# Minibinder design against a streptococcal bacteriocin immunity protein

Target, a bacteriocin immunity protein (or one domain of it) from an unclassified Streptococcus: MMNYEKMITDVLNDPEVKQNQQLHTLFSKSLSRYLKNHDRTEIAYLVNDISYYLILNNYIAPKIVLDFATKTQKELHRLRGLGSALDMLATSILGFVIKEKVK

Starting design, a 79-residue minibinder: MVREIIRLMAQVAAELAGLSESAPVYDDAEFILISSPDIFEQYRDDPEKGPEVLRKIRENLARLLKTVKEARAEQEREN

Predicted complex (target, then binder):
Amino acid sequence: MMNYEKMITDVLNDPEVKQNQQLHTLFSKSLSRYLKNHDRTEIAYLVNDISYYLILNNYIAPKIVLDFATKTQKELHRLRGLGSALDMLATSILGFVIKEKVK
Amino acid sequence: MVREIIRLMAQVAAELAGLSESAPVYDDAEFILISSPDIFEQYRDDPEKGPEVLRKIRENLARLLKTVKEARAEQEREN
């Protein structure tokens, strides 16, 4: 079981994150929401928001943020069941292909 | 652009499936690939933010495809 409160707190305390208002705000708001309900959906939302940031910033970010995103994405994938990340992706791609055909 | 991104995702996935999980680039390549689909779906029809987001996804995936193909070529020379 991952301790998301501690992990996010560690990210917020990182000197490079403190210098990045966008990332600091993102993690701070996520922590606040997570503490209210302790629902892992808040962690999934955080990972989604980090992915958006990374895509727009060419995957350049403080190391602690990259490590958090990688570790947390792997854990969310593991909890979803067996099969590789590539199997999960194949299902997503098939869905995109089907959506394009019905347009 | 939407069809191109879908094709790129499929191409990267296929190349990565043939690469050893012990290859130095594997974990980073996998992460970049799996972090893209949800963002793509969320923004593909957004008239305001979609064009830039999709362009970034396409650029990231195109660069990733080249990297994974190079890693696969190196793997095959060693076998």
């Amino acid at each position: 079981m991952m301790n998301y409160e501690k992990m996010i707190t560690d990210v917020l305390n990182d000197p490079e994150v403190k210098q990045n208002q966008q990332l600091h705000t993102l993690f701070s708001k996520s922590l606040s929401r997570y503490l209210k309900n302790h629902d892992r959906t808040e962690i999934a939302y955080l990972v989604n928001d980090i992915s958006y940031y990374l895509i727009l910033n060419n995957y350049i970010a403080p190391k602690i943020v990259l490590d958090f995103a990688t570790k947390t994405q792997k854990e969310l994938h593991r909890l979803r069941g067996l099969g590789s990340a590539l199997d999960m992706l194949a299902t997503s791609i098939l869905g995109f292909v089907i959506k394009e055909k019905v347009k | 652009m939407v069809r191109e991104i879908i094709r790129l995702m499929a191409q990267v996935a296929a190349e990565l499936a043939g690469l050893s999980e012990s290859a130095p680039v594997y974990d980073d390549a996998e992460f970049i690939l799996i972090s893209s689909p949800d963002i793509f779906e969320q923004y593909r029809d957004d008239p305001e933010k979609g064009p830039e987001v999709l362009r970034k996804i396409r650029e990231n995936l195109a660069r990733l495809l080249k990297t994974v193909k190079e890693a696969r070529a190196e793997q095959e020379r060693e076998n």

The site is mostly helical. The target offers a hydrophobic stretch around Leu89, Ile93 and Phe96, another around Tyr52, Ile55 and the loop residue Tyr59, and charged residues including Lys74, Lys99 and Glu100. Binder helix 2 reaches both stretches, with helix 1 beside the first and helix 3 beside the second.

Structures and effects alike are computed, not measured, and come from a model's assessment of the interface. Each trial substitutes binder residues in the baseline, the best design up to that point.

## Trial 1: Glu30Gln and Val53Ser

Glu30Gln with Val53Ser comes out far behind in the prediction. In the baseline, binder Glu30 rests against target Ala85, and binder Val53 grazes target Tyr52, Ile55 and Leu56. The variant cannot be placed reliably, so the lost charge and the lost hydrophobic side chain both remain possible causes.

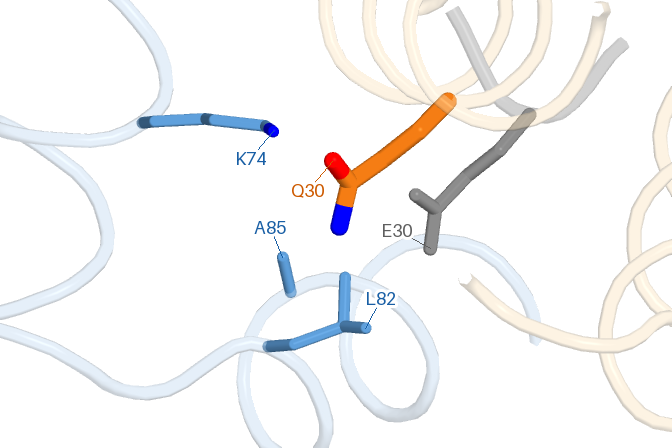
Glu30Gln near target Lys74, Leu82 and Ala85, with the old side chain gray, the new one orange and target residues blue. Throughout, dashed lines are the polar contacts of just the one model drawn; the description keeps to bonds found in a majority of the models.

## Trial 2: Leu33Lys and Tyr43Ile

Leu33Lys and Tyr43Ile together are predicted to impair binding severely. Binder Leu33 meets target Leu89, and binder Tyr43 meets target Tyr52. The variant has no dependable pose. Putting a charge beside a leucine or removing an aromatic partner could each be costly.

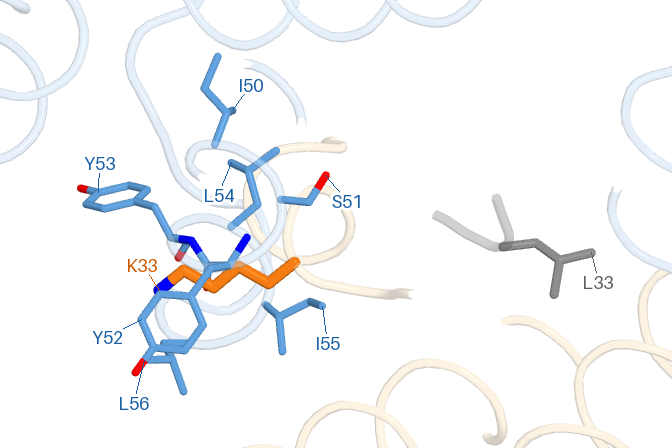
Leu33Lys, with the variant laid onto the earlier pose and target residues Ile50 to Leu56 drawn.

## Trial 3: Ser35Asp and Phe40Leu

With Ser35Asp and Phe40Leu, predicted affinity decreases sharply. Binder Ser35 hydrogen-bonds to target Tyr59, while binder Phe40 lies against target Phe96. Aspartate adds a charge that is hard to bury and leucine lacks a ring, but the variant's placement is too uncertain to show which matters.

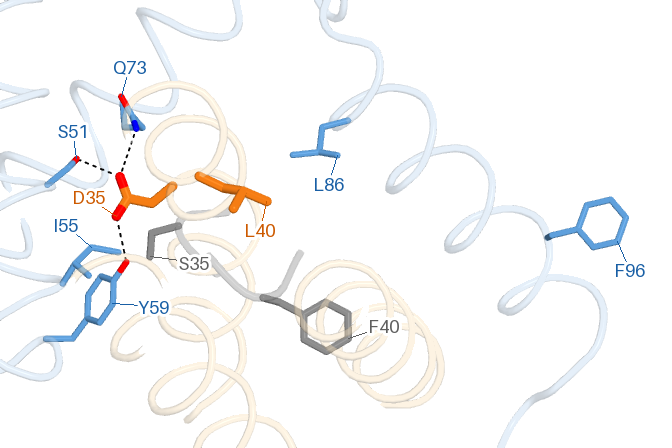
Ser35Asp and Phe40Leu, with target residues including Ser51, Tyr59 and Phe96.

## Trial 4: Ile34Asn and Ile39Thr

Ile34Asn plus Ile39Thr falls far behind in the prediction. Binder residue 34 loosens its contact with target Gln73. At binder position 39, threonine keeps target Tyr52 and Ile55 and hydrogen-bonds to Ser51, but loses Asn48. The pose shifts, and helix 1 gives up contacts with target Ile93, Phe96 and Glu100. New hydrogen bonds apparently cannot repay the lost hydrophobic packing.

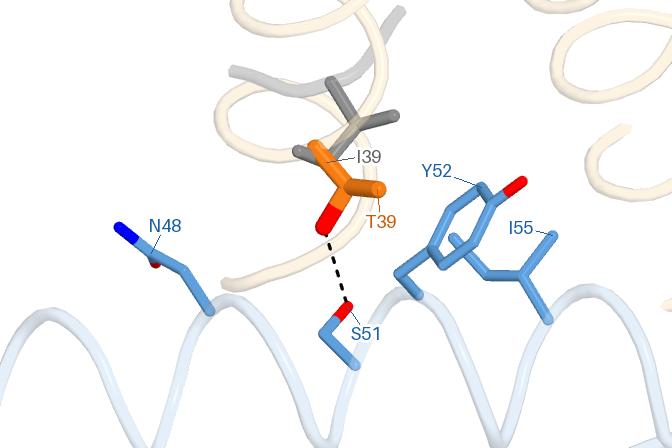
Ile39Thr near target Asn48, Ser51, Tyr52 and Ile55, with the old binder laid onto the new pose.

## Trial 5: Phe40Trp and Asn60Val

Phe40Trp combined with Asn60Val is predicted to impair binding greatly. The original residues touch target Phe96 and Tyr59, respectively, and the model finds no convincing arrangement for the variant. Tryptophan may be too bulky, or valine a poor replacement for a polar amide beside the target's loop.

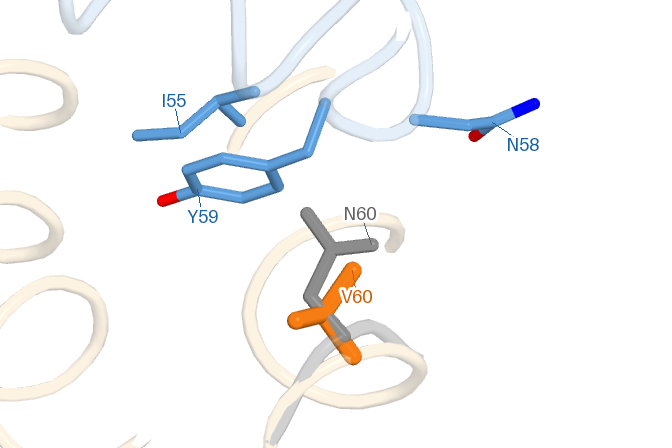
Asn60Val near target Ile55, Asn58 and Tyr59, with the variant laid onto the earlier pose.

## Trial 6: Ile32Phe and Tyr43Phe

Predicted affinity decreases steeply with Ile32Phe and Tyr43Phe. Binder Ile32 sits against target Tyr59, where a rigid ring might not fit, whereas binder residue 43, next to target Tyr52, loses only a hydroxyl. No trustworthy pose emerges, and this trial alone cannot separate the two.

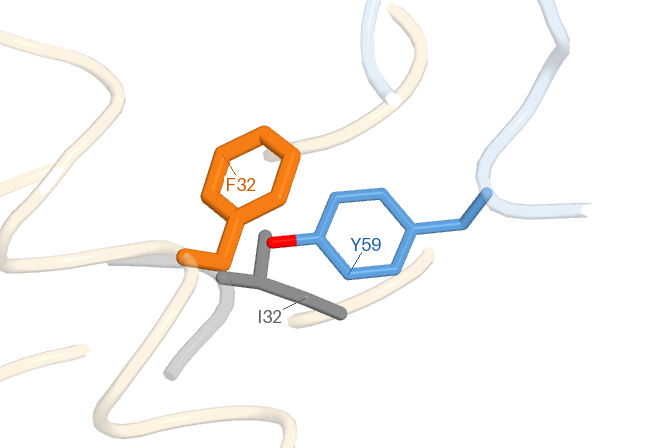
Ile32Phe beside target Tyr59.

## Trial 7: Ile6Met and Glu41Leu

Ile6Met with Glu41Leu comes out behind in the prediction. Binder Ile6 touches target Phe96 and Glu100, and binder Glu41 touches Phe96 and forms a salt bridge with target Lys99. Neither replacement holds a stable contact, and binder Met9 and Pro37 also lose Phe96. Weaker coverage of that ring is a plausible cause.

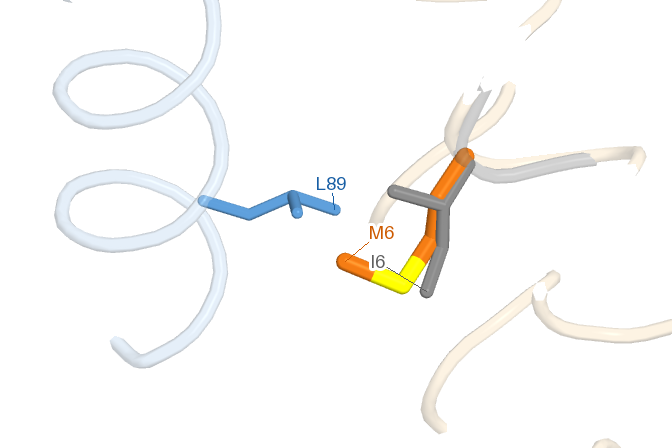
Ile6Met with target Leu89 drawn and the old binder laid onto the new pose.

## Trial 8: Val53Leu and Ile57Met

Val53Leu and Ile57Met are jointly predicted to impair binding. Binder Leu53 fits against target Tyr52, Ile55 and Leu56, which valine only skims, and binder Met57 retains isoleucine's contact with Ile55. These contacts do not explain the decline.

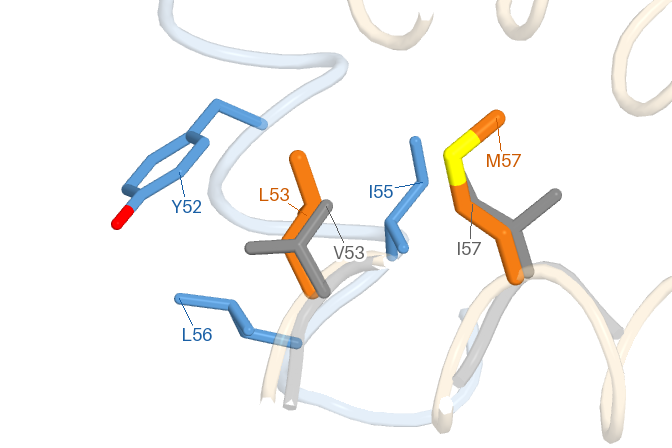
Val53Leu and Ile57Met beside target Tyr52, Ile55 and Leu56.

## Trial 9: Val53Ile

Val53Ile leaves predicted affinity about the same, and the baseline stays. Isoleucine, like leucine, makes fuller contact with target Tyr52, Ile55 and Leu56. Extra hydrophobic bulk at this helix 3 position seems to offer little.

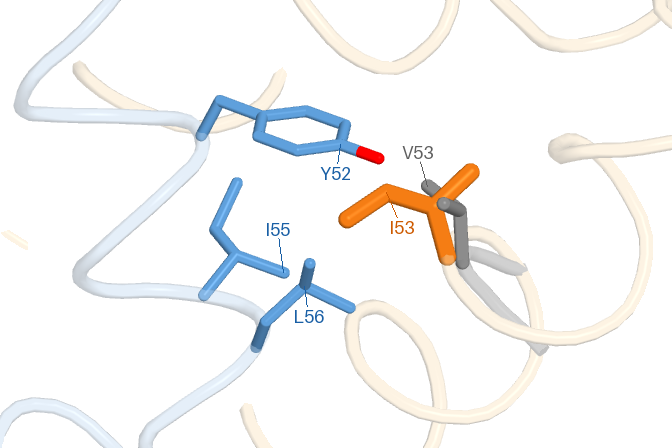
Val53Ile beside target Tyr52, Ile55 and Leu56.

## Trial 10: Pro37Ala

Pro37Ala comes out ahead in the prediction and becomes the baseline. Proline contacts target Leu89 and Phe96, while alanine only brushes Leu89. Binder Ser36 gains a hydrogen bond to target Tyr59, and binder Glu41 loses its salt bridge with target Lys99. Alanine restores a backbone NH within helix 2, so the benefit may come from better helix geometry.

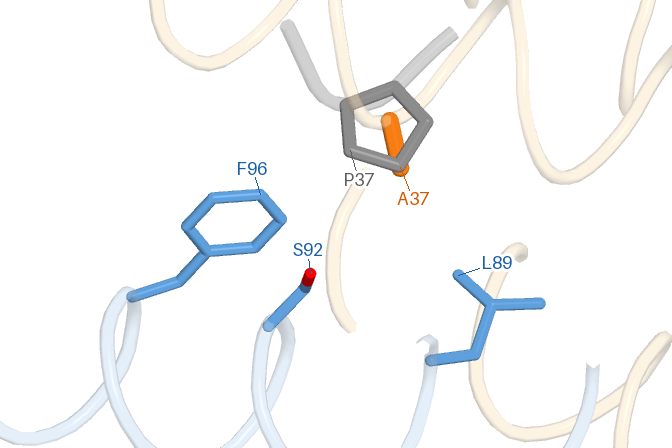
Pro37Ala near target Leu89, Ser92 and Phe96.

## Trial 11: Phe31Arg

Phe31Arg is predicted to impair binding heavily. Binder Phe31 nestles among target Leu54, Tyr59, Ala69, Thr70 and Gln73. Arginine keeps Ala69 and Thr70 and hydrogen-bonds to the latter, but loses the rest, and binder Ser36 loses its bond to Tyr59. A flexible, charged side chain probably fills this largely nonpolar pocket poorly.

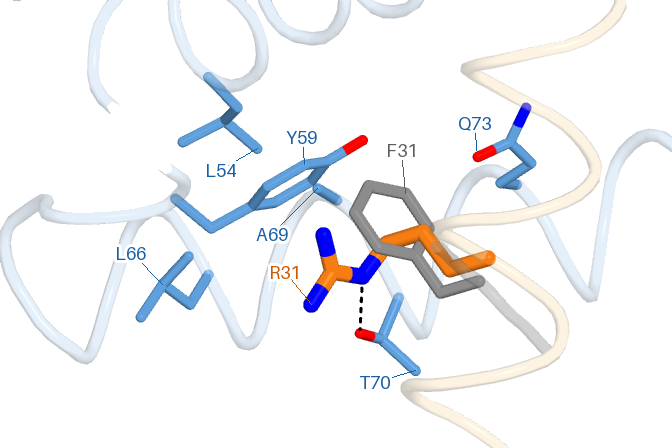
Phe31Arg among target Leu54, Tyr59, Leu66, Ala69, Thr70 and Gln73.

## Trial 12: Phe31Ala and Arg44Asn

Phe31Ala with Arg44Asn lands far behind in the prediction. Binder Arg44, in a loop, only grazes target Phe96 in this baseline, whereas alanine at binder position 31 would leave the pocket by target Leu54 and Tyr59 mostly empty. That makes Phe31Ala the likelier cause, though it is not tested alone and the variant has no reliable pose.

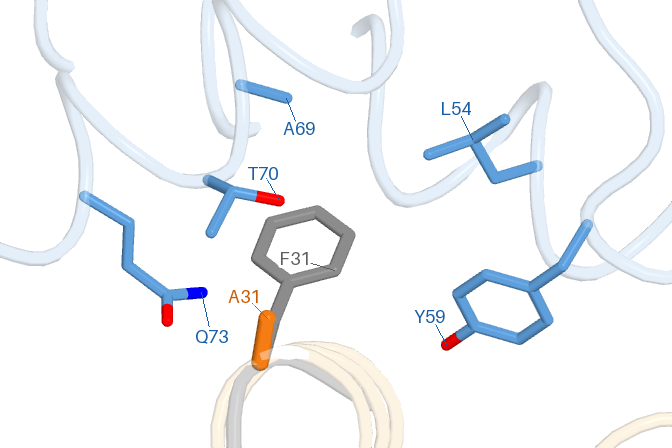
Phe31Ala near target Leu54, Tyr59, Ala69, Thr70 and Gln73, with the variant laid onto the earlier pose.

## Trial 13: Phe40Val

Predicted affinity decreases with Phe40Val. Valine still reaches target Phe96, but contacts rearrange elsewhere: binder Ile34 and Val53 gain packing, while binder Ser36 loses target Tyr59 and binder Lys56 loses target Ile55. Together with the leucine and tryptophan pairs, this suggests that phenylalanine's size and shape suit the position.

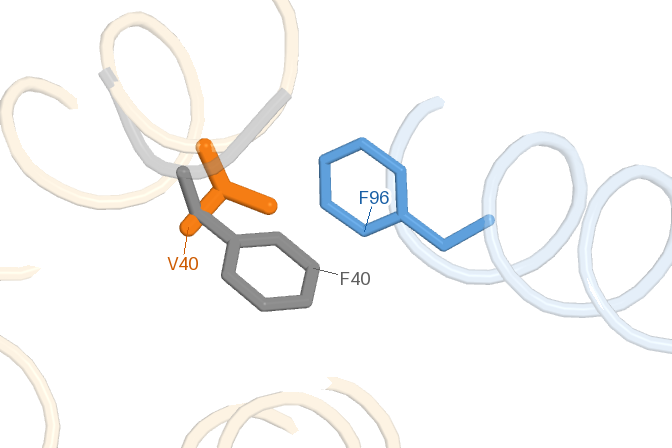
Phe40Val beside target Phe96.

## Trial 14: Tyr43Phe

Tyr43Phe alone comes out about level in the prediction and is not kept. Either ring lies against target Tyr52, so the hydroxyl appears dispensable. This points to Ile32Phe as the problem in trial 6, although the baseline has since changed.

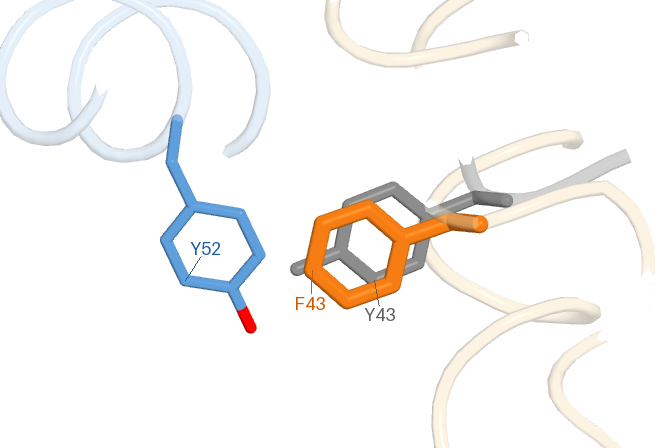
Tyr43Phe beside target Tyr52.

## Trial 15: Ala13Leu and Ile32Lys

Ala13Leu and Ile32Lys together are predicted to improve binding, and both enter the baseline. In helix 1, binder Ala13 hardly reaches target Leu86, while leucine spans target Leu86, Leu89, Ala90 and Ile93. Binder Lys32 retains contact with target Tyr59 and adds a backbone hydrogen bond to it, and binder Ile34 gains target Leu89. Fuller hydrophobic coverage and the added bond could each contribute.

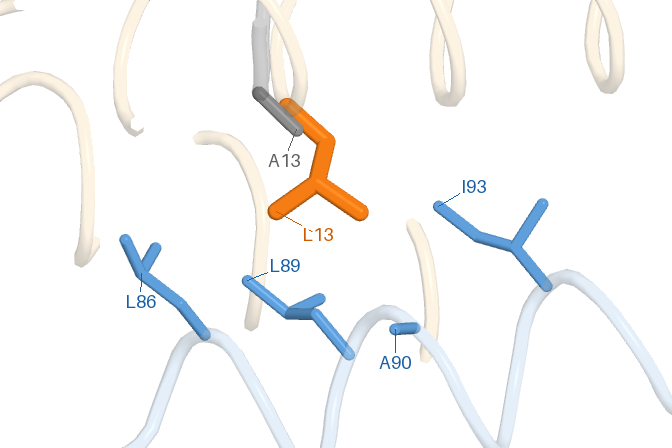
Ala13Leu against target Leu86, Leu89, Ala90 and Ile93.

## Trial 16: Ile57Leu

With Ile57Leu, predicted affinity is essentially unchanged, so the baseline stands. Both isomers contact target Ile55, suggesting that the branching matters little. Elsewhere, binder Ile6 picks up target Glu100 and binder Ser36 loses its hydrogen bond to target Tyr59.

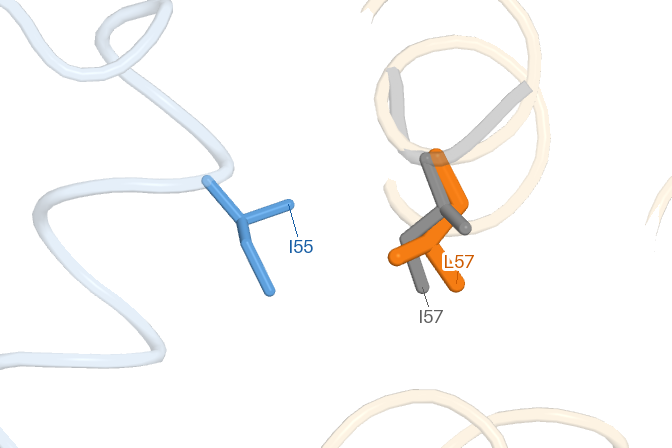
Ile57Leu beside target Ile55.

## Trial 17: Phe31Trp

Phe31Trp comes out behind in the prediction. Tryptophan keeps target Leu54, Tyr59, Ala69 and Thr70 and hydrogen-bonds to Thr70, but loses Gln73. Binder Lys32 and Ser36 both lose their hydrogen bonds to Tyr59. The larger ring may disturb the fit against the target's loop, although it costs less than arginine does.

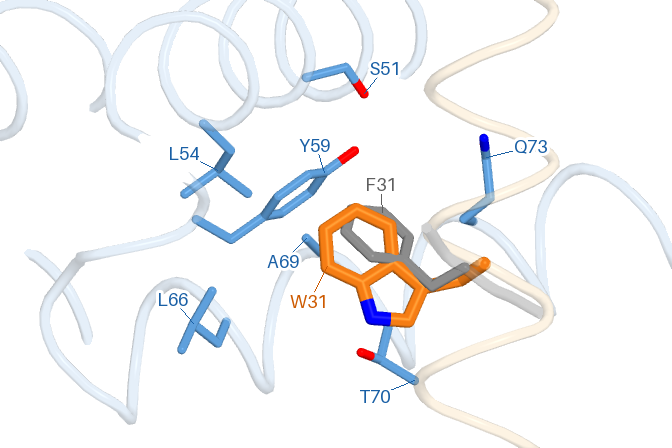
Phe31Trp among target residues including Leu54, Tyr59, Ala69, Thr70 and Gln73.

## Trial 18: Asp27Val

Asp27Val causes a large decrease in predicted affinity. Binder Asp27 forms a salt bridge with target Lys74, whereas valine only skims Lys74 and Thr70. Binder Ser35 and Ser36 also lose their hydrogen bonds to target Tyr59. The charge pair probably helps hold helix 2 in position.

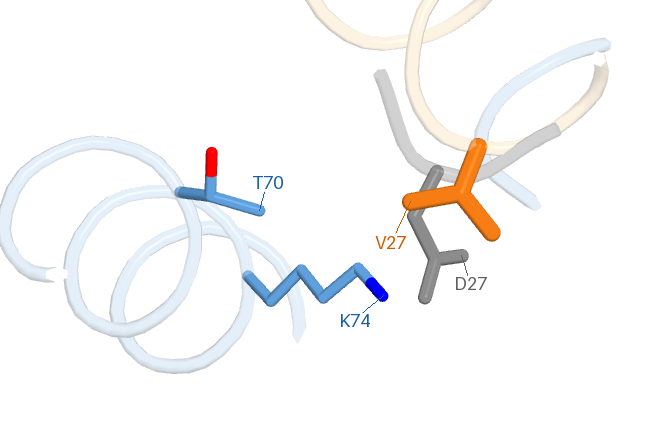
Asp27Val near target Thr70 and Lys74.

## Trial 19: Arg63Gln

Arg63Gln makes no real difference to predicted binding and is not adopted. Binder Arg63 has only a glancing contact with target Asn58, and glutamine has no persistent contact at all, consistent with a position at the margin of the interface.

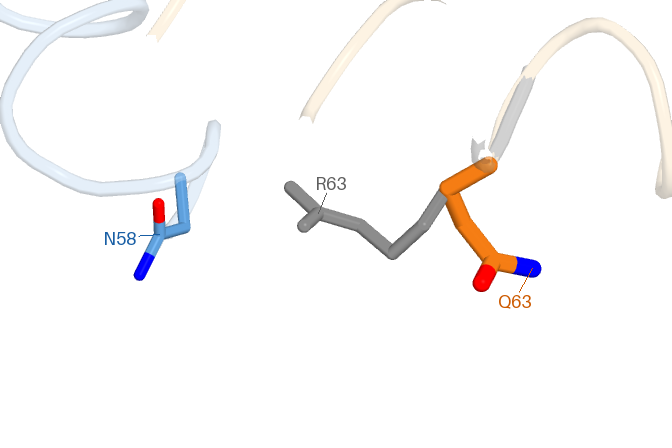
Arg63Gln near target Asn58.

## Final design

The best design is the one from trial 15, carrying Ala13Leu, Ile32Lys and Pro37Ala. It comes out far ahead of the starting design in the prediction, and its interface is modelled with confidence.

Final sequence: MVREIIRLMAQVLAELAGLSESAPVYDDAEFKLISSADIFEQYRDDPEKGPEVLRKIRENLARLLKTVKEARAEQEREN

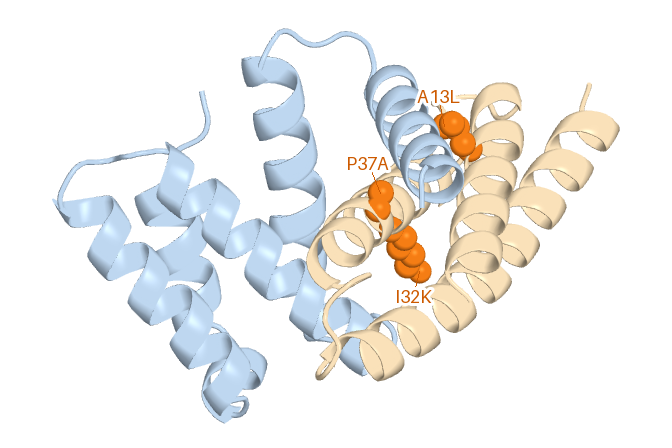
The final complex, with the target pale blue, the binder pale orange and the side chains that differ from the start as orange spheres.

## What the target wants from a binder

The predictions favor an interface built on helix 2. The clearest preferences are phenylalanine at binder position 31, in the pocket by target Leu54 and Tyr59, and aspartate at 27, opposite target Lys74. Phenylalanine is also preferred at 40, against target Phe96, and alanine over proline at 37.

Evidence from paired substitutions is less specific. It supports leucine at binder position 13, over target Leu86, Leu89, Ala90 and Ile93, together with lysine at 32. It also argues for keeping hydrophobic residues at binder positions 33, 34 and 39. In the final model, binder residues 32, 35 and 36 hydrogen-bond to target Tyr59, though the bond from Ser36 can go without a predicted penalty.

Binder position 43 accepts tyrosine or phenylalanine, 53 valine or isoleucine, 57 isoleucine or leucine, and 63 arginine or glutamine. The predictions weigh against removing the charge at 27, putting a charged or larger residue at 31, shrinking 40, and trading hydrophobic packing for new hydrogen bonds.